# Fitting a minibinder to a YubB ferredoxin-like domain

A phenylalanine offers its aromatic ring from a strand of the target, the YubB ferredoxin-like domain-containing protein of Methylobacterium. Around it lies a mixed polar and nonpolar surface, the site for a helical minibinder of 69 residues.

Target: MGAMTTIRMALSGEAGDIDAFLAAHVRPASGGGHTLDFDTLLACDHSRSWEGMYEAWGCRSHGWDFEVVTRIPTTVELRFEVKGAEARAEPVLAEIARRYPGLFGTFAMVPDTETWAAQGLLHEGKLHLQEAEWTEAMYALVEGHAYGEAPGEED

Starting binder: MEPRAMTDADKAALRAFLRDFARGEATLEQFAIVHRMALELPDRDFEAYFREIYDSPDEADEAIRREFR

All structures and outcomes here are computed predictions, and real binding may differ. Each mutant is made from, and compared with, the best binder so far, called the incumbent.

## 1. L18F

Problem: Binder Leu18, in helix 1, only grazes target Leu121. Does L18F tend to improve or spoil predicted binding?

Solution: It spoils it badly. The mutant cannot be placed reliably on the target, so its contacts are unknown. The larger ring may disturb the binder's own packing.

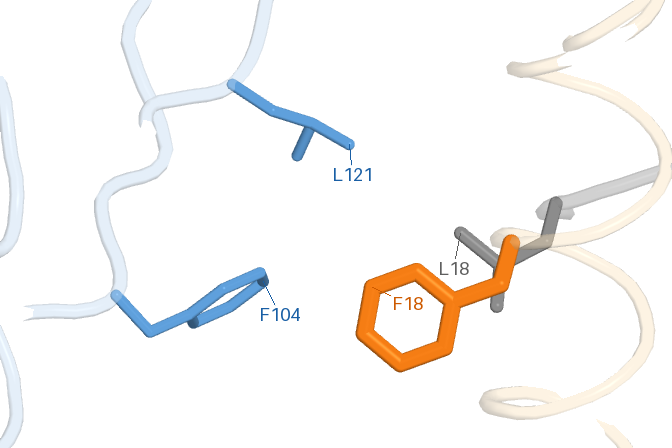
L18F near Phe104 and Leu121, with the old side chain gray, the new one orange and these target residues blue. In every panel, a dashed line is a polar contact in that particular model; some don't hold up in repeat predictions, and the text doesn't count them.

## 2. A38F

Problem: Binder Ala38, in helix 2, rests against target Phe104 and has a backbone hydrogen bond with target Thr75. How does A38F affect the bound state?

Solution: The modelled bound state is destabilised, and no dependable arrangement emerges. A phenyl ring probably needs more room than this spot offers.

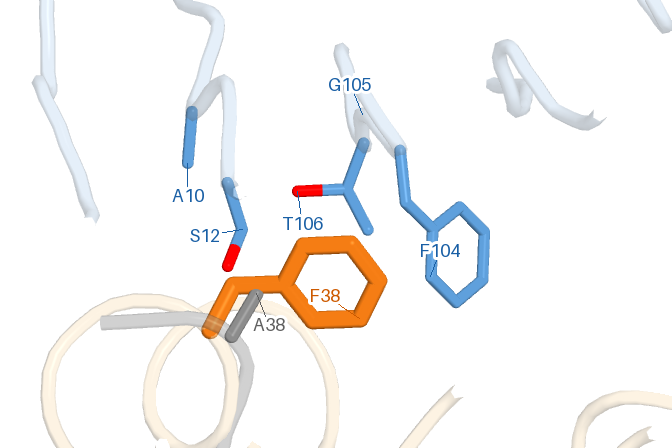
A38F beside target Ala10, Ser12 and Phe104.

## 3. R51K

Problem: Binder Arg51, in helix 3, forms a salt bridge with target Glu124. Briefly: R51K and binding?

Solution: Essentially no predicted effect, so the incumbent stays. Lysine keeps the positive charge but finds no lasting partner, suggesting that the bridge contributes little.

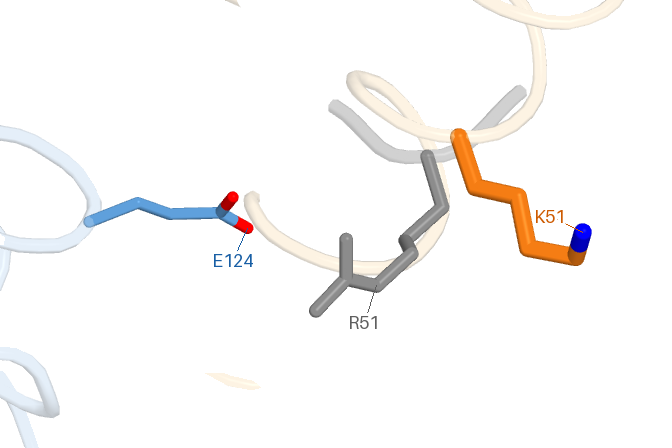
R51K and target Glu124.

## 4. L39H

Problem: Binder Leu39, in helix 2, lies against target Ala10, Thr75 and Glu77. Is the L39H version a better binder than the incumbent?

Solution: No, it is predicted to be poorer. Its placement is uncertain, but a flat, polar imidazole may fit badly where leucine supplied flexible hydrocarbon.

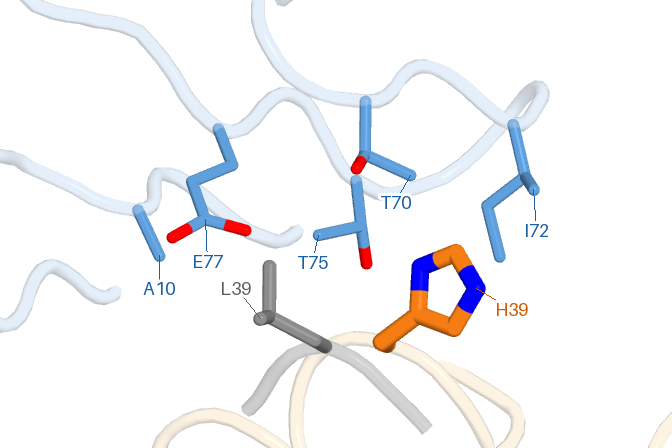
L39H near target Ala10, Thr75 and Glu77.

## 5. F21I

Problem: Binder Phe21, in helix 1, covers target Gly120, Leu121, His128 and Gln130, with a backbone hydrogen bond to the last. Suppose F21I were present. Would the binder become poorer?

Solution: Yes, a poorer one is expected, with no trustworthy bound structure. Isoleucine probably cannot span the surface that a broad ring covers.

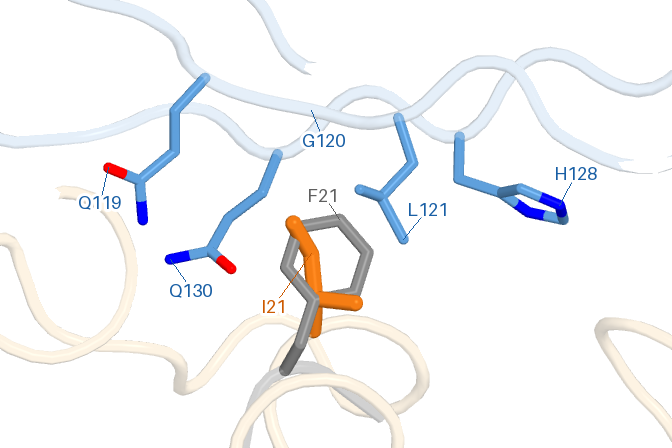
F21I against target Gly120, Leu121, His128 and Gln130.

## 6. A38V

Problem: Binder Ala38 still touches target Phe104 and has its backbone hydrogen bond with target Thr75. Does A38V tend to help or harm predicted binding?

Solution: It helps greatly, and the mutant becomes the incumbent. Val38 reaches target Ala10 as well as Phe104, and binder His35 settles against target Thr106, although backbone bonds to target Thr75 and Gln119 disappear. Valine seems to fill a space too large for alanine and too small for phenylalanine.

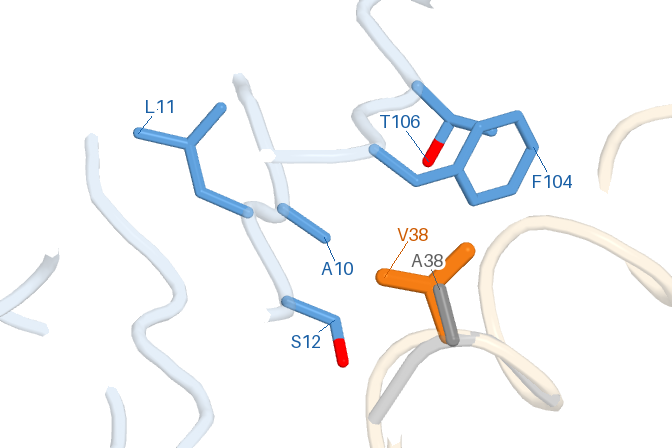
A38V among target Ala10, Ser12 and Phe104.

## 7. F31Y/L39V/Y54V

Problem: Binder Phe31, in helix 2, nestles among target Thr106, Phe107, Ala108, Gln119 and Leu141. Binder Leu39 touches target Ala10 and Glu77, while Tyr54, in binder helix 3, leans on and hydrogen-bonds to target His123. What does F31Y/L39V/Y54V do to the bound state?

Solution: It is predicted to be strongly destabilised. Tyr31 keeps its neighbours and adds hydrogen bonds to the target backbone at Phe107 and Ala108. Val39 exchanges target Ala10 for Thr70, and Val54 loses contact. No single mutation can be blamed, but new hydrogen bonds evidently do not guarantee a gain.

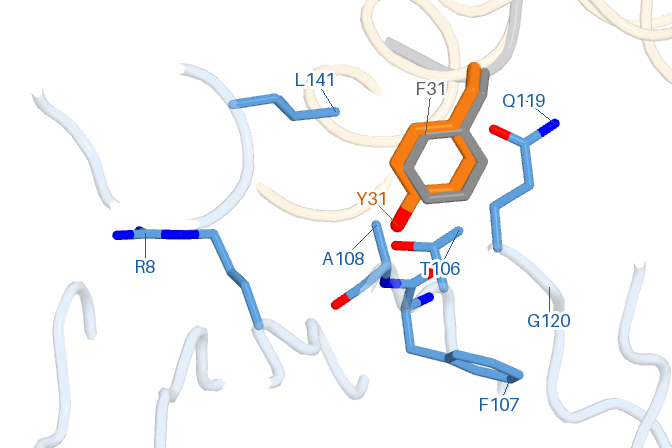
F31Y among target Thr106, Phe107, Ala108 and Gln119.

## 8. F31S

Problem: Binder Phe31 spans target Thr106 to Ala108, Gln119 and Leu141. In short: F31S and binding?

Solution: Predicted binding is impaired. Ser31 hydrogen-bonds to target Gln119 but gives up the ring's packing, which a small polar group apparently cannot replace.

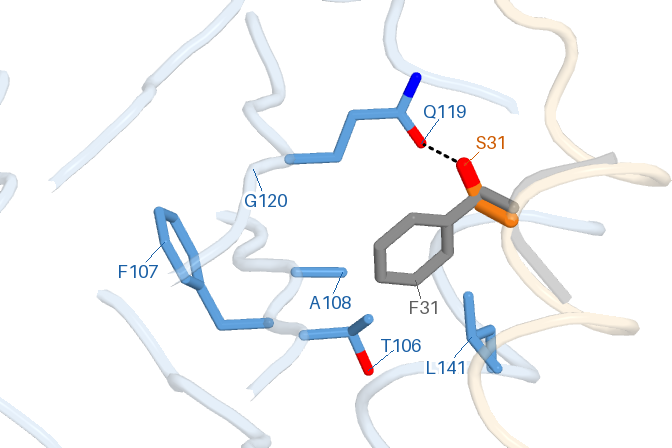
F31S near target Thr106, Gln119 and Leu141.

## 9. D43V

Problem: Binder Asp43, in helix 3, touches target Gly13 and sits near the similarly charged target Glu14. Does the D43V version bind better than the incumbent?

Solution: Yes, it is the better binder in the prediction, and D43V is kept. Val43 meets target Ser12 and Gly13, and both it and binder Leu41 form backbone hydrogen bonds with that serine. Removing charge repulsion probably lets this stretch settle closer, with valine's packing perhaps helping.

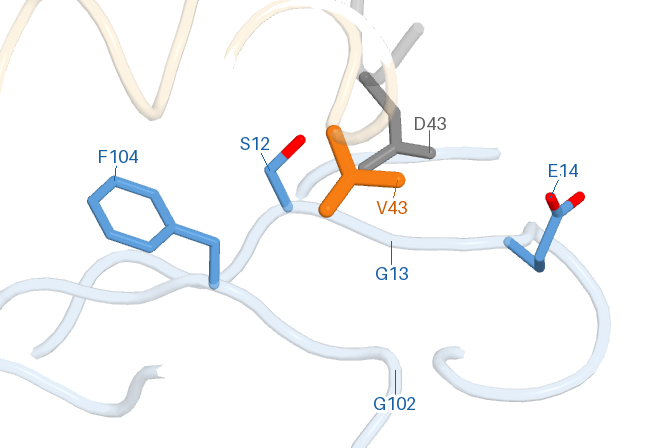
D43V beside target Ser12, Gly13 and Glu14.

## 10. Y54E

Problem: Binder Tyr54 hydrogen-bonds to target His123. With Y54E present, would binding become poorer?

Solution: No, it is expected to be about as good as before, and the incumbent stays. Glu54 has no stable target partner, while binder Arg69 gains a backbone hydrogen bond with target Lys126. The tyrosine's bond seems either minor or replaceable.

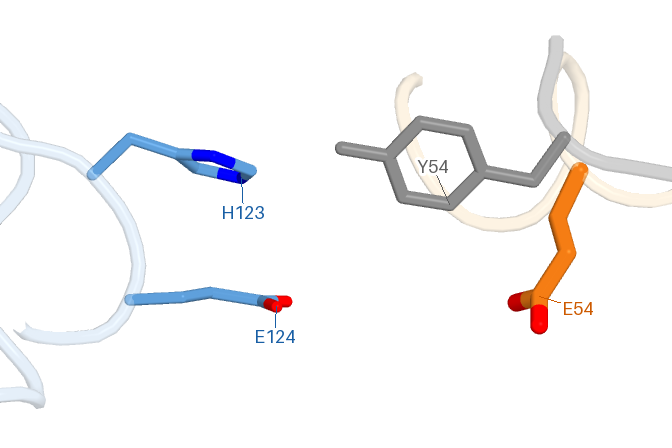
Y54E near target His123 and Glu124.

## 11. M6F

Problem: Binder Met6, in the opening loop, makes no persistent contact with the target. Is M6F likely to improve or spoil binding?

Solution: It spoils predicted binding. Phe6 also stays clear of the target, yet binder Val38 loses its packing, and Val43 its backbone bond, with target Ser12. The effect may be indirect; contacts at position 6 do not explain it.

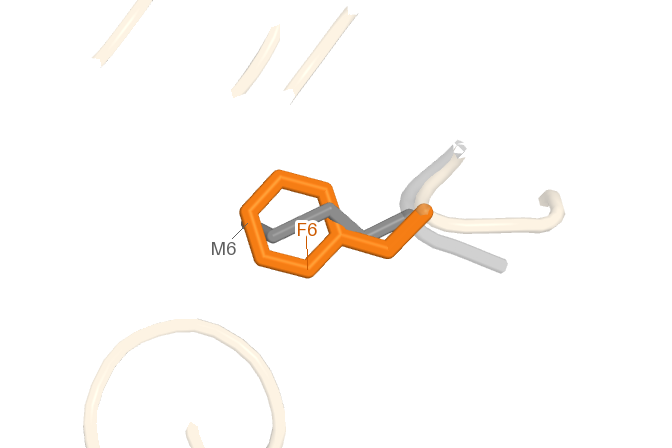
M6F, with no target residue near enough to show.

## 12. F17M/E47K/Y54F

Problem: Binder Phe17, in helix 1, rests on target Leu121. In binder helix 3, Glu47 skims target Gly102 and Tyr54 hydrogen-bonds to target His123. How would you characterise the impact of F17M/E47K/Y54F on the bound state?

Solution: The computed bound state is greatly destabilised. Met17 and Lys47 keep the old contacts, but Phe54, lacking a hydroxyl, lets go. Elsewhere, binder Phe31 loses target Ala108, binder Glu67 its bond to target His128, and binder Phe68 target Leu121. This suggests a wider shift that cannot be assigned to one mutation.

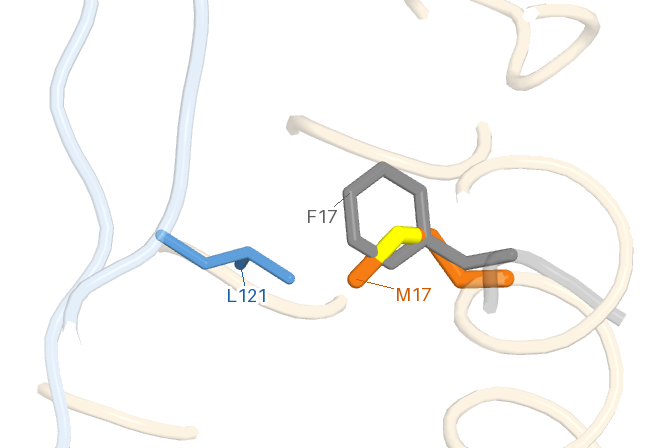
F17M against target Leu121.

## 13. F17Y/L41I/P57G

Problem: Binder Phe17 touches target Leu121. In the binder's loops, Leu41 has a backbone hydrogen bond with target Ser12, and Pro57 has no regular target contact. Briefly: F17Y/L41I/P57G and binding?

Solution: Predicted binding improves, and all three mutations are carried forward. Tyr17 retains its packing and adds a hydrogen bond to target Gln119, Ile41 preserves the backbone bond, and Gly57 stays off the interface. The new hydroxyl is a plausible cause, though either loop mutation could contribute.

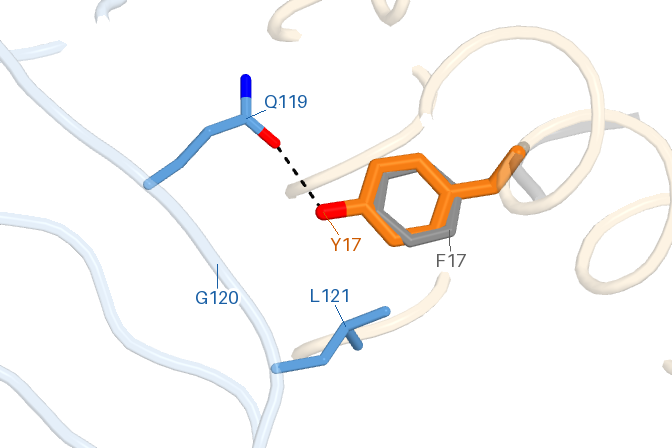
F17Y beside target Gln119, Gly120 and Leu121.

## 14. L28G

Problem: Binder Leu28, in helix 2, meets Ala137 and Met138 on a target helix. Is the L28G version a better binder than the incumbent?

Solution: No, they are predicted to be on par, so leucine stays. Gly28 merely brushes target Met138. Since the whole side chain can go, its packing is probably peripheral.

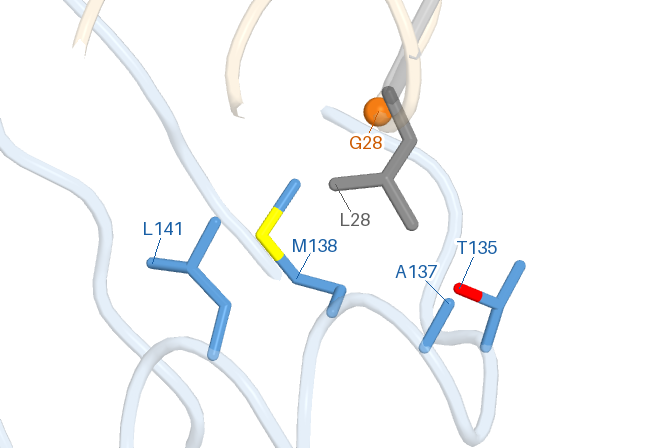
L28G near target Ala137 and Met138.

## 15. F50Y

Problem: Binder Phe50, in helix 3, presses against target Phe104 and His123. Suppose F50Y were present. Would this be a poorer binder?

Solution: Yes, according to the prediction. Tyr50 keeps both neighbours, but binder Tyr54 and Phe68 lose their contacts with target His123. The added hydroxyl may crowd the cluster around that histidine.

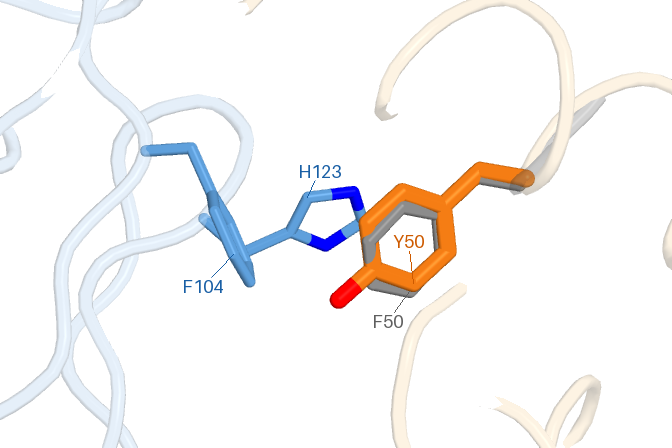
F50Y against target Phe104 and His123.

## 16. L28F/V43Q/F46W

Problem: Binder Leu28 touches target Ala137 and Met138. Binder Val43 meets target Gly13 and Ser12, with a backbone bond to the serine, and Phe46, in binder helix 3, contacts target Phe104. Does L28F/V43Q/F46W tend to improve or spoil binding?

Solution: It is predicted to spoil it. Phe28 additionally reaches target Leu141 and Trp46 stays on target Phe104, but binder Gln43, Ile41 and Val38 all part from target Ser12. Extra bulk may prise this region away, although the mutations' effects cannot be separated.

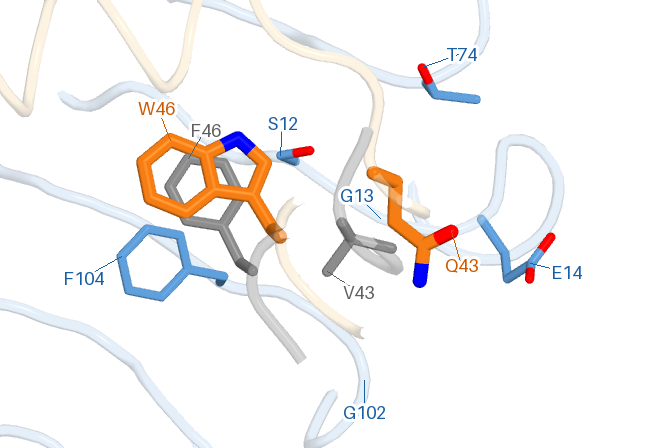
V43Q and F46W near target Ser12, Gly13 and Phe104.

## 17. M1V/F31L/R69Y

Problem: At the binder's ends, Met1 rests on target Ile72 and Arg69 grazes target Lys126. Binder Phe31 contacts target Thr106 to Ala108, Gln119 and Leu141. How does the bound state respond to M1V/F31L/R69Y?

Solution: It is destabilised in the model. Val1 and Tyr69 only skim the old partners, while Leu31 keeps just target Gln119 and Leu141. Loss of the ring is a likely cause, consistent with F31S, but is not isolated here.

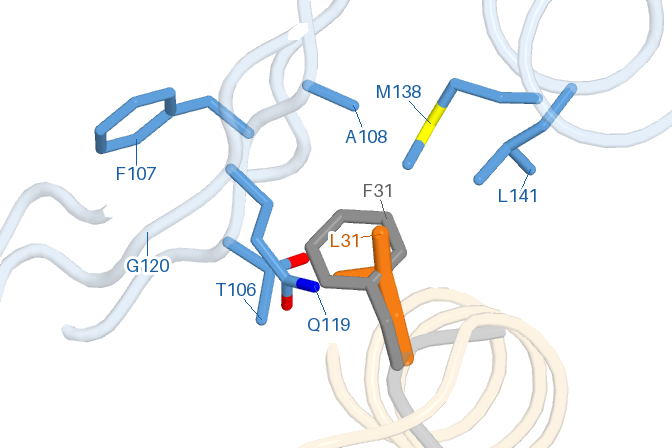
F31L among target Thr106, Ala108, Gln119 and Leu141.

## 18. H35L

Problem: Binder His35, in helix 2, lies against target Met9, Ala10 and Thr106 and hydrogen-bonds to target Glu77 and Thr106. In brief: H35L and binding?

Solution: It impairs modelled binding. Leu35 abandons those partners and touches only target Leu141. This partly polar patch appears to need hydrogen bonding as well as shape, and leucine's side chain cannot provide it.

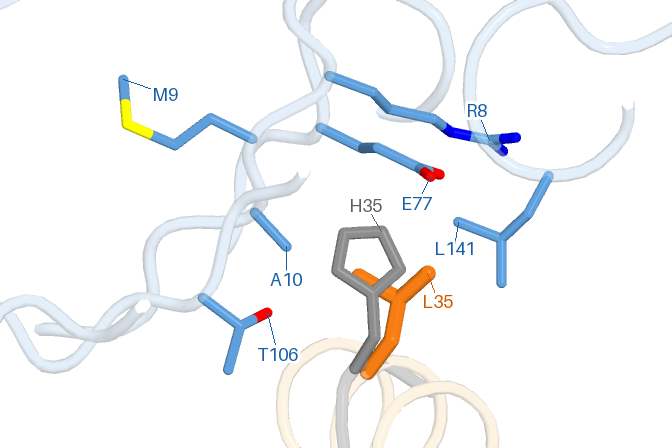
H35L near target Ala10, Glu77, Thr106 and Leu141.

## 19. R51A

Problem: In the incumbent, binder Arg51 has no lasting target contact. Would the R51A version be the better binder?

Solution: No, the two are on par in the prediction, and arginine stays. Ala51 also makes no consistent contact. Together with R51K, this suggests that neither length nor charge matters much here.

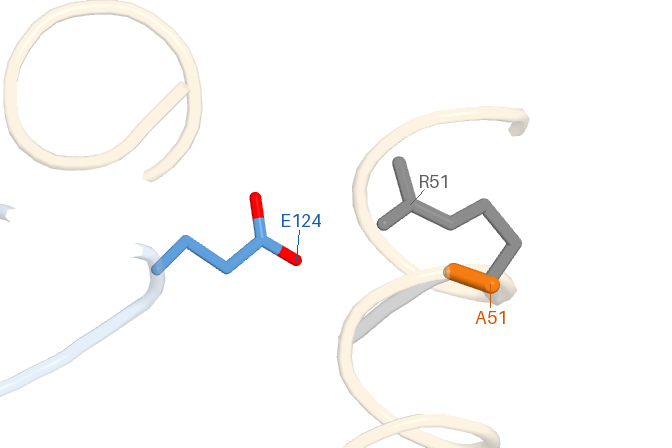
R51A and target Glu124.

## What the target wants

The best design overall carries F17Y/A38V/L41I/D43V/P57G. It is predicted to bind far better than the start, with a confidently modelled interface.

Final binder: MEPRAMTDADKAALRAYLRDFARGEATLEQFAIVHRMVLEIPVRDFEAYFREIYDSGDEADEAIRREFR

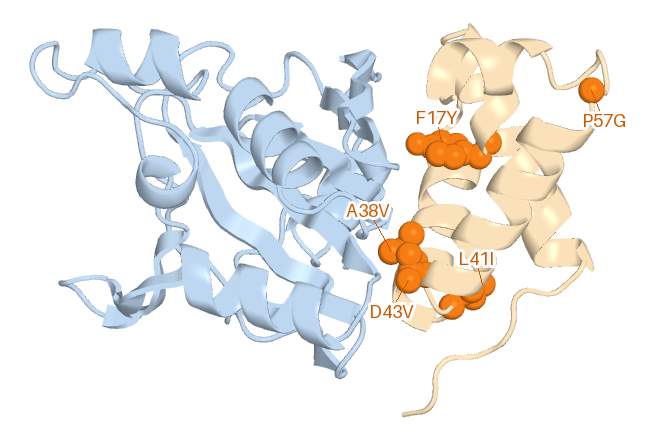
The final complex, with the target pale blue, the binder pale orange and side chains that differ from the start as orange spheres.

The predictions favour a binder whose helix 2 fits the target's strands closely. They prefer phenylalanine at 31, a histidine at 35 that hydrogen-bonds to target Glu77 and Thr106, and leucine over histidine at 39. Position 38 does best with a compact hydrophobic side chain, valine, between target Ala10 and Phe104.

Around this centre, they favour phenylalanine at binder positions 21 and 50, and an uncharged valine at 43, with backbone hydrogen bonds to target Ser12. Binder Tyr17 adds a bond to target Gln119, though its benefit is seen only alongside Ile41 and Gly57. Binder positions 28, 51 and 54 tolerate the single mutations tried.

The predictions argue against a negative charge near target Glu14, bulky rings at binder positions 6, 18 and 38, a hydroxyl on binder Phe50, and removing the rings at binder positions 21, 31 or 35.